A phenylalanine flanked by arginines marks the binding site on a β-sheet of the DUF3168 domain-containing protein from Sphingomonadaceae. Its partner here is a helical minibinder of 85 residues. All structures and outcomes that follow are computed, not measured.

Target sequence: MSAHAVLTEAVEAVLGAHPGLGIAINGVFDAAPARAVRPFAVVEDPVLVDWSTKDMMGREGRLAVGLFEAGEDRARLRALADHAAAAVSGLPSELGEGWRIASLAFLRSRIFREGPGLCAAVVEFRVRMLQAN

Starting binder sequence: PQEYLELVQGLLAIAEANLDLAEEAAEEGDEEAALAFIYGFYFYMFRFVMNVHVAYAIGNPEEREEVERLDDEADELDERVEALQ

A model of the two together, with the target as the first chain:
Amino acid sequence: MSAHAVLTEAVEAVLGAHPGLGIAINGVFDAAPARAVRPFAVVEDPVLVDWSTKDMMGREGRLAVGLFEAGEDRARLRALADHAAAAVSGLPSELGEGWRIASLAFLRSRIFREGPGLCAAVVEFRVRMLQAN
Amino acid sequence: PQEYLELVQGLLAIAEANLDLAEEAAEEGDEEAALAFIYGFYFYMFRFVMNVHVAYAIGNPEEREEVERLDDEADELDERVEALQ
């Protein structure tokens, strides 16, 4: 299983298990569904590039989680984004198949108004991963 | 320059153009036009955010430095649009 698959599965799991999100959102997806009921979360497929050491396979990139809300309650959406950031910050260091988090840094959170009664937030992290032999 | 860097530079420029128009409309008291341009701003900003990861990932050091500058510019645009709301 690729590093990005291992990472995205772990992110989906922590988002789905987070107490502040689990009862507040209708699902966690790997792509925006055509007909999902808001609110929901999407784990964007990360683009990971080589970050290998001499002895260990490594990958680095940006991780993004989208929160999609119905309505224009920016405070509610901000709360969902904060919960998502907390969930991702709580990723276990060991992700599976020998992959582990070497560093995970919060970059930013942005809110977007998509149109009347539709808004979204995107939470971004920088991630670096190494694979044990 | 790589194709994704040019794309995100363009997306951010269009987002800023929409914000300029939103600010002009708001100054004129045209709330409906201002809101329409605010939605235009967010449309292009969202696409910028979704593509900037690729531009960074495949970029050389100089291109990555430019992406970081674009991220800073995007943060400044977010502050401007918040001021309209």

The binder's second helix lies across target F112, V122 and V47, while acidic residues on its third helix pair with target R62, R74, R108 and R110. Each mutant is built from and compared with the reference, the best design so far, which at first is the starting sequence.

The first mutation, V67M, lengthens a valine on helix 3 that only grazes target R62. The modelled interaction gets weaker. Methionine finds no lasting partner on the target, so its extra length may add flexibility without adding useful packing.

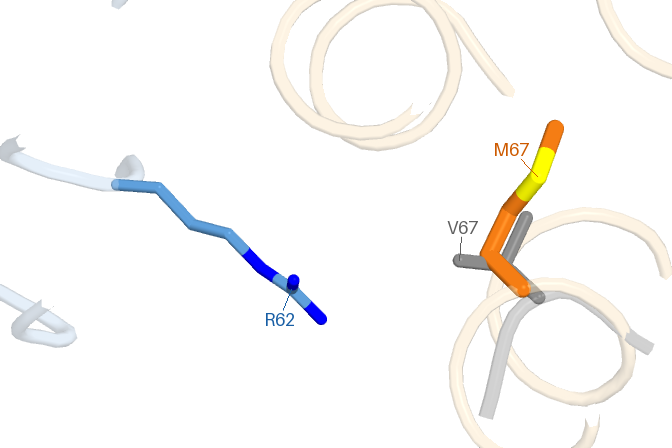
V67M near target R62, with the old side chain in gray, the new one in orange and the target in blue. Each close-up shows one of several predicted models, with close polar atoms joined by dashes; the text counts only contacts that most of the models share.

On helix 2, Y56I replaces a tyrosine at the edge of contact with target R62 and R126. Predicted affinity decreases, and the mutant cannot be placed reliably on the target. There are thus no new contacts to interpret, although a β-branched side chain plausibly suits the flat guanidinium groups of arginines less well than a ring does.

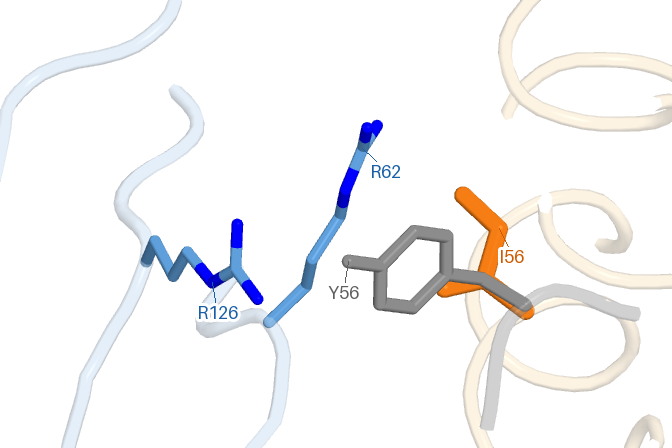
Y56I beside target R62 and R126.

Q2N shortens an amide side chain in the binder's N-terminal loop, where the glutamine has no persistent contact with the target. The prediction is essentially unchanged. Asparagine is equally unengaged, and a new contact elsewhere, between binder V54 and target V47, brings no evident benefit.

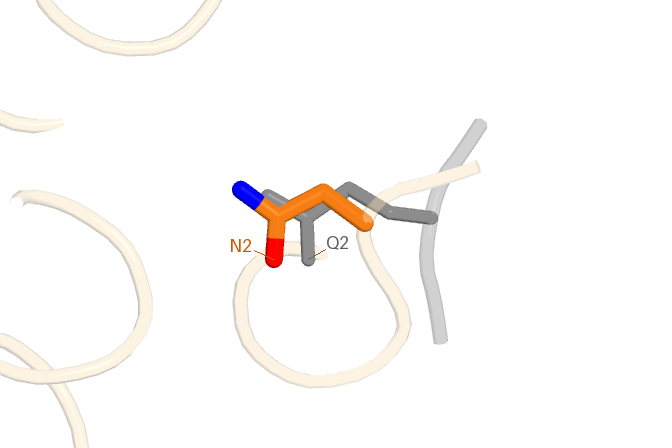
Q2N, with no target residue near enough to be shown.

The mutation D71P alters an aspartate on helix 3 that forms salt bridges with target R62 and R108 and rests against the latter. It is predicted to destabilize the complex severely, and no dependable binding geometry emerges. Proline both removes the charge and lacks the amide hydrogen that a helix needs, so either effect could be responsible.

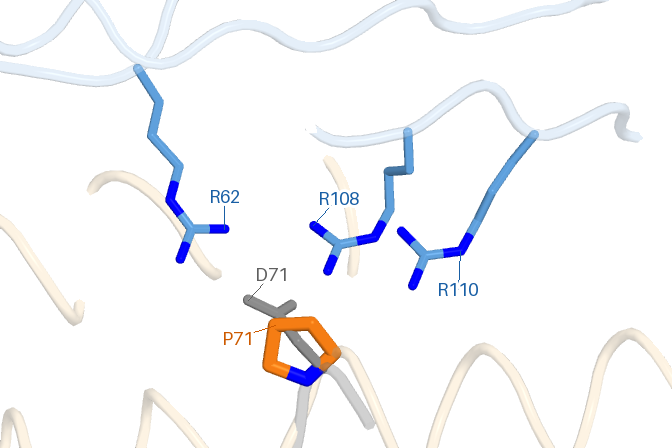
D71P superimposed on the pose of the reference, with target R62, R108 and R110.

V52T exchanges a methyl group for a hydroxyl on helix 2, at a valine that lightly brushes target R62. The result is a large predicted gain, and this mutant becomes the reference. Threonine touches R62 just as lightly, but its neighbor, binder H53, acquires a hydrogen bond to target E124. The benefit may therefore be indirect, through a small adjustment in the position or surroundings of the histidine.

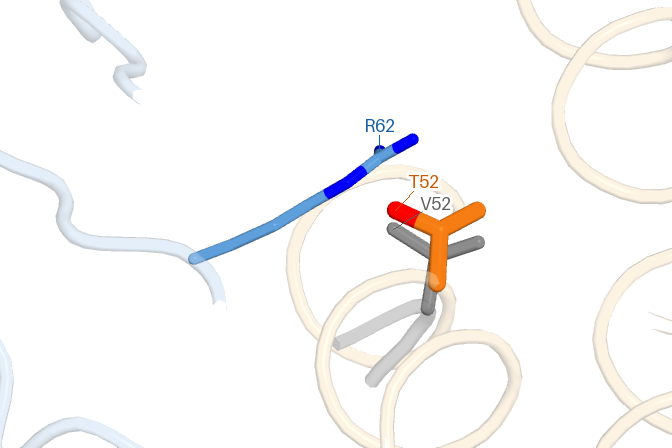
V52T next to target R62.

With T52 in place, V67L puts leucine at the helix 3 valine that skims target R62. The change is computed to be unfavorable. Like methionine before it, leucine keeps no stable contact with the target, which suggests that compact valine fits here better than longer hydrophobic side chains.

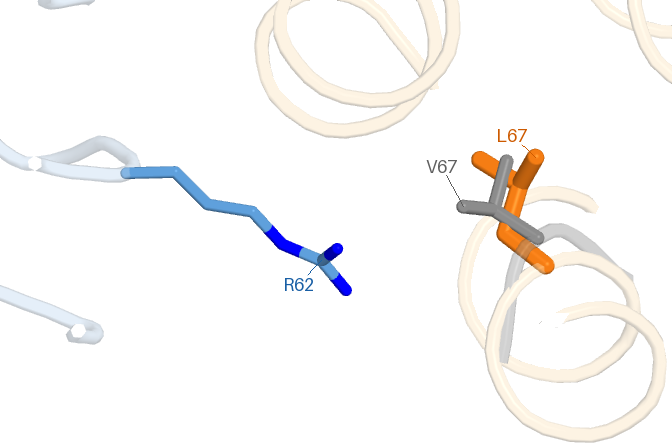
V67L next to target R62.

V49Q introduces an amide at binder V49, which sits on helix 2 against target R110 and F112. Predicted affinity decreases sharply. Glutamine retains both contacts and hydrogen-bonds to target R110 and E124, while a backbone hydrogen bond between binder D71 and target R110 disappears. The new bonds probably fail to repay that loss and the cost of stripping water from an amide beside an aromatic ring.

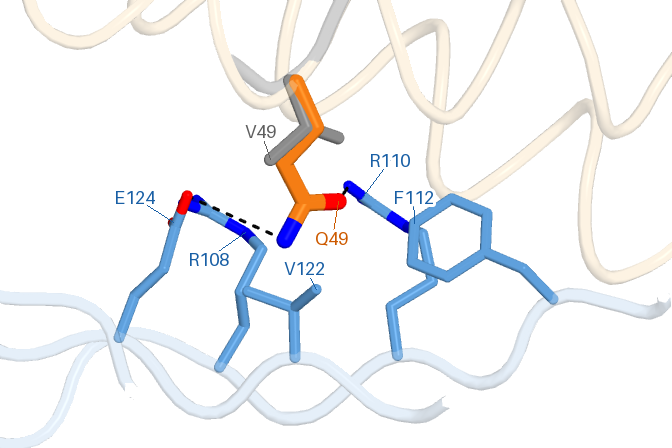
Binder mutation V49Q among target R108, R110, F112, V122 and E124.

One turn away, F46H substitutes a smaller, polar ring for a phenylalanine that covers target F112 and V122. The computed effect is neutral, and the reference keeps phenylalanine. Histidine preserves the packing and adds a hydrogen bond to target E114, while binder Q85 settles against target R113. The polar bond may simply offset a loss of hydrophobic character.

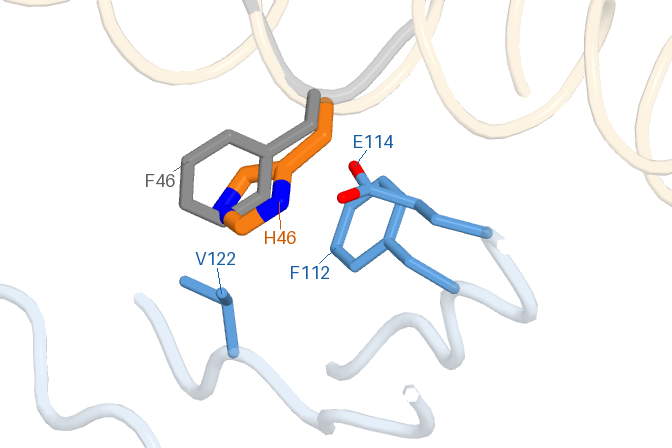
F46H with target F112, E114 and V122.

Y39R places a positive charge on helix 2 where tyrosine lies along target R113, G115 and P116. The modelled interaction is about as strong as before, and the mutation is not retained. Arginine forms a salt bridge with target E72 and contacts target E114 and G115. Binder Y42, F43 and R47 also engage E114, the last through a salt bridge. One set of contacts appears to have been traded for another of similar worth.

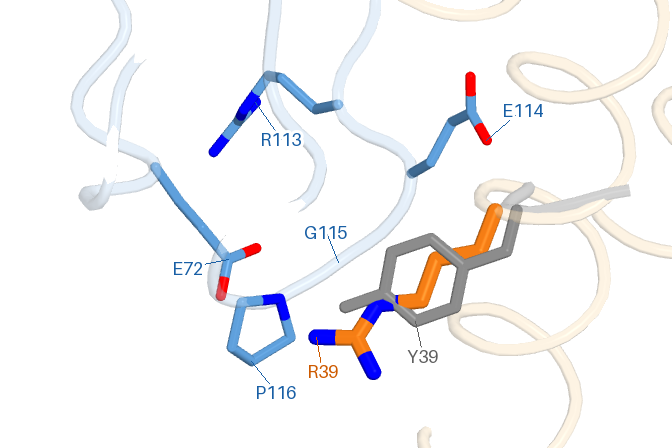
Y39R with target E72 and the stretch from R113 to P116.

In M45T, a helix 2 methionine that leans on target F112 gives way to a short, polar residue. Predicted affinity holds roughly steady, leaving the reference as it is. Threonine hardly reaches the ring, so the methionine's contact seems to contribute little on balance.

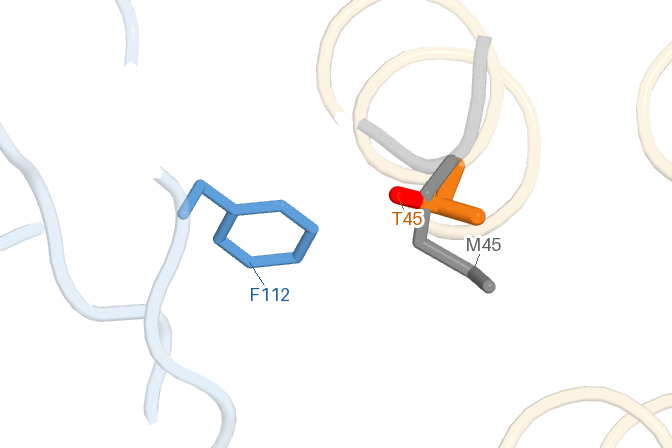
M45T facing target F112.

A57F adds a phenyl ring to the helix 2 alanine that meets target V47. A large predicted loss follows. The ring reaches both V47 and V49 of the target, but binder H53 loses its hydrogen bond to target E124, and binder Y56 its packing against target R62. The added bulk likely pushes this end of the helix out of position, sacrificing more than it gains.

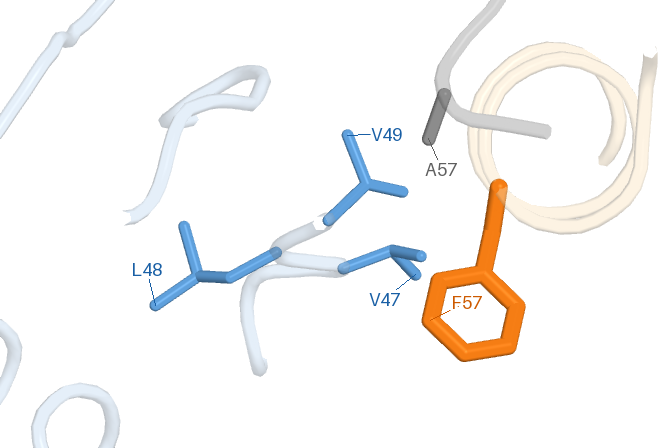
A57F against target V47, L48 and V49.

M45L offers target F112 a branched hydrocarbon in place of the methionine resting on it. This mutation is predicted to stabilize the complex and joins T52 in the reference. Leucine packs against the same ring, so the contacts alone do not explain the difference. It may combine the reach that threonine lacks with less conformational freedom to lose than methionine has.

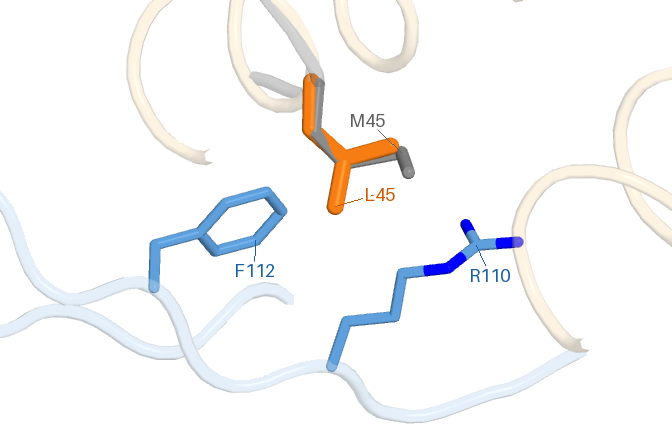
M45L with target R110 and F112.

H53K changes a helix 2 histidine that, in the current reference, hydrogen-bonds to target E44 and E124 and nestles among them and target R62. The modelled interaction gets much weaker, with no trustworthy placement of the binder. Although lysine complements glutamate in charge, it probably cannot reproduce the bridging geometry of the imidazole ring, and R62 may repel it.

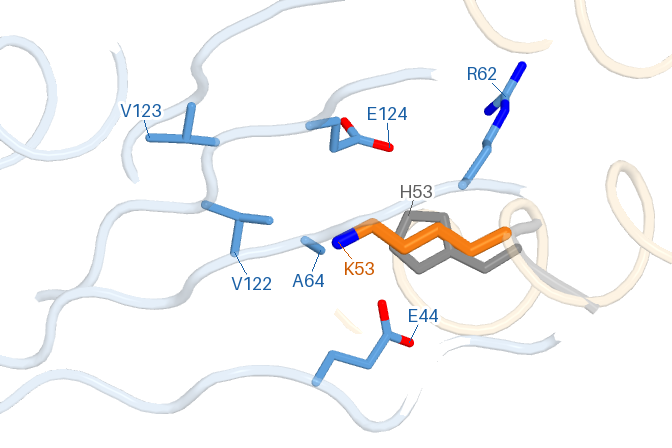
H53K superimposed on the pose of the reference, with target residues including E44, R62, V122 and E124.

On helix 3, D78W puts a bulky indole in place of an aspartate that now makes only marginal contact with target R110. It is computed to be strongly unfavorable. Tryptophan merely grazes target R110 and I111, and binder V49 loses its packing against R110, although binder Y39 gains a hydrogen bond to target R113. The ring may disturb the arginine without finding a seat of its own.

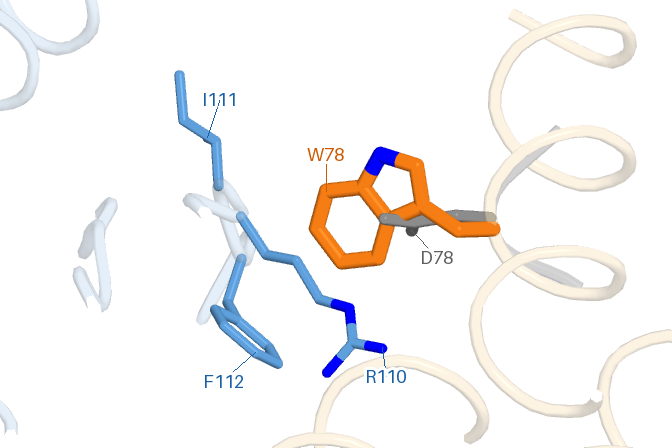
D78W near target R110, I111 and F112.

D78L replaces the same aspartate, on the fringe of target R110, with leucine. There is no appreciable predicted gain or loss, and aspartate stays in the reference. Leucine lies against R110, binder D71 gains a salt bridge to that arginine, and binder Y39 again bonds to target R113. The charge at position 78 thus seems dispensable, which points to size or shape as the difficulty with tryptophan.

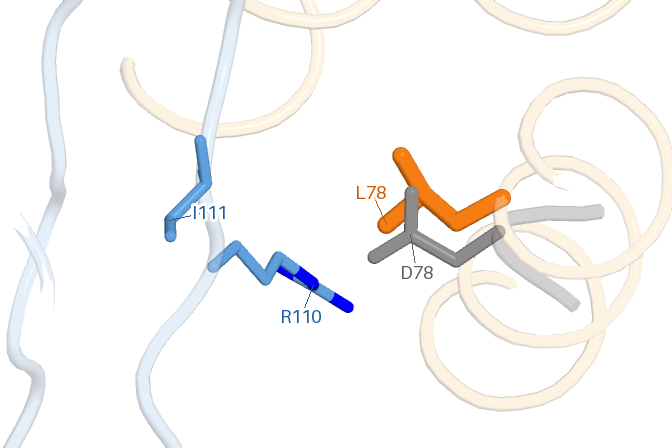
D78L near target R110 and I111.

Y56W enlarges the aromatic side chain on helix 2 that, in this reference, rests on target R62. Predicted affinity increases, and the mutation is kept. The indole spreads over target E60, G61, R62 and R126, and binder A57 now also reaches target V49. A broad, flat ring suits arginine side chains, and the wider packing apparently outweighs a new approach of like charges between binder R64 and target R128. This reading also fits the earlier predicted loss with isoleucine.

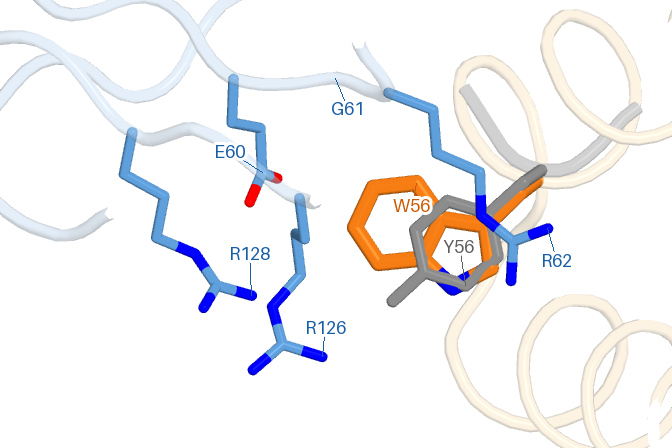
Y56W with target E60, G61, R62, R126 and R128.

The best design overall therefore carries V52T, M45L and Y56W. Its interface is modelled with confidence, and it shows a large predicted gain over the starting binder.

Final binder sequence: PQEYLELVQGLLAIAEANLDLAEEAAEEGDEEAALAFIYGFYFYLFRFVMNTHVAWAIGNPEEREEVERLDDEADELDERVEALQ

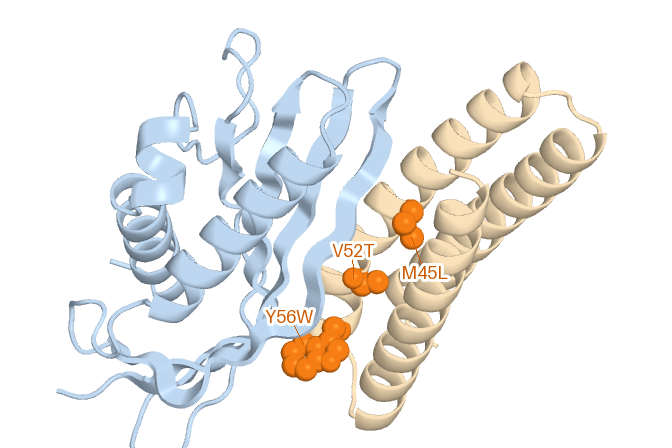
The final complex, with the target in pale blue, the binder in pale orange and the mutated side chains L45, T52 and W56 as orange spheres.

For this target, the predictions favor a helix that covers F112 with mostly nonpolar side chains, here binder Y42, L45, F46 and V49. Leucine is the preferred residue of those tried at 45, valine is much preferred to glutamine at 49, and 46 accepts phenylalanine or histidine. Further along the binder, they favor histidine at 53 to bond with target E124, threonine beside it at 52, a broad aromatic ring at 56 against target R62 and R126, and a small residue at 57 opposite target V47. On helix 3, binder D71, D75 and E82 complement the target's arginines, although no mutant isolates the value of those charges. Binder position 39 tolerates arginine, and 78 tolerates leucine.

The changes that the predictions disfavor in the binder are proline at 71, lysine at 53, isoleucine at 56, longer hydrophobic chains at 67, and large rings at 57 or 78. New contacts are a poor guide on their own: at 49 and 57 they accompany large predicted losses, in each case as an existing hydrogen bond across the interface disappears.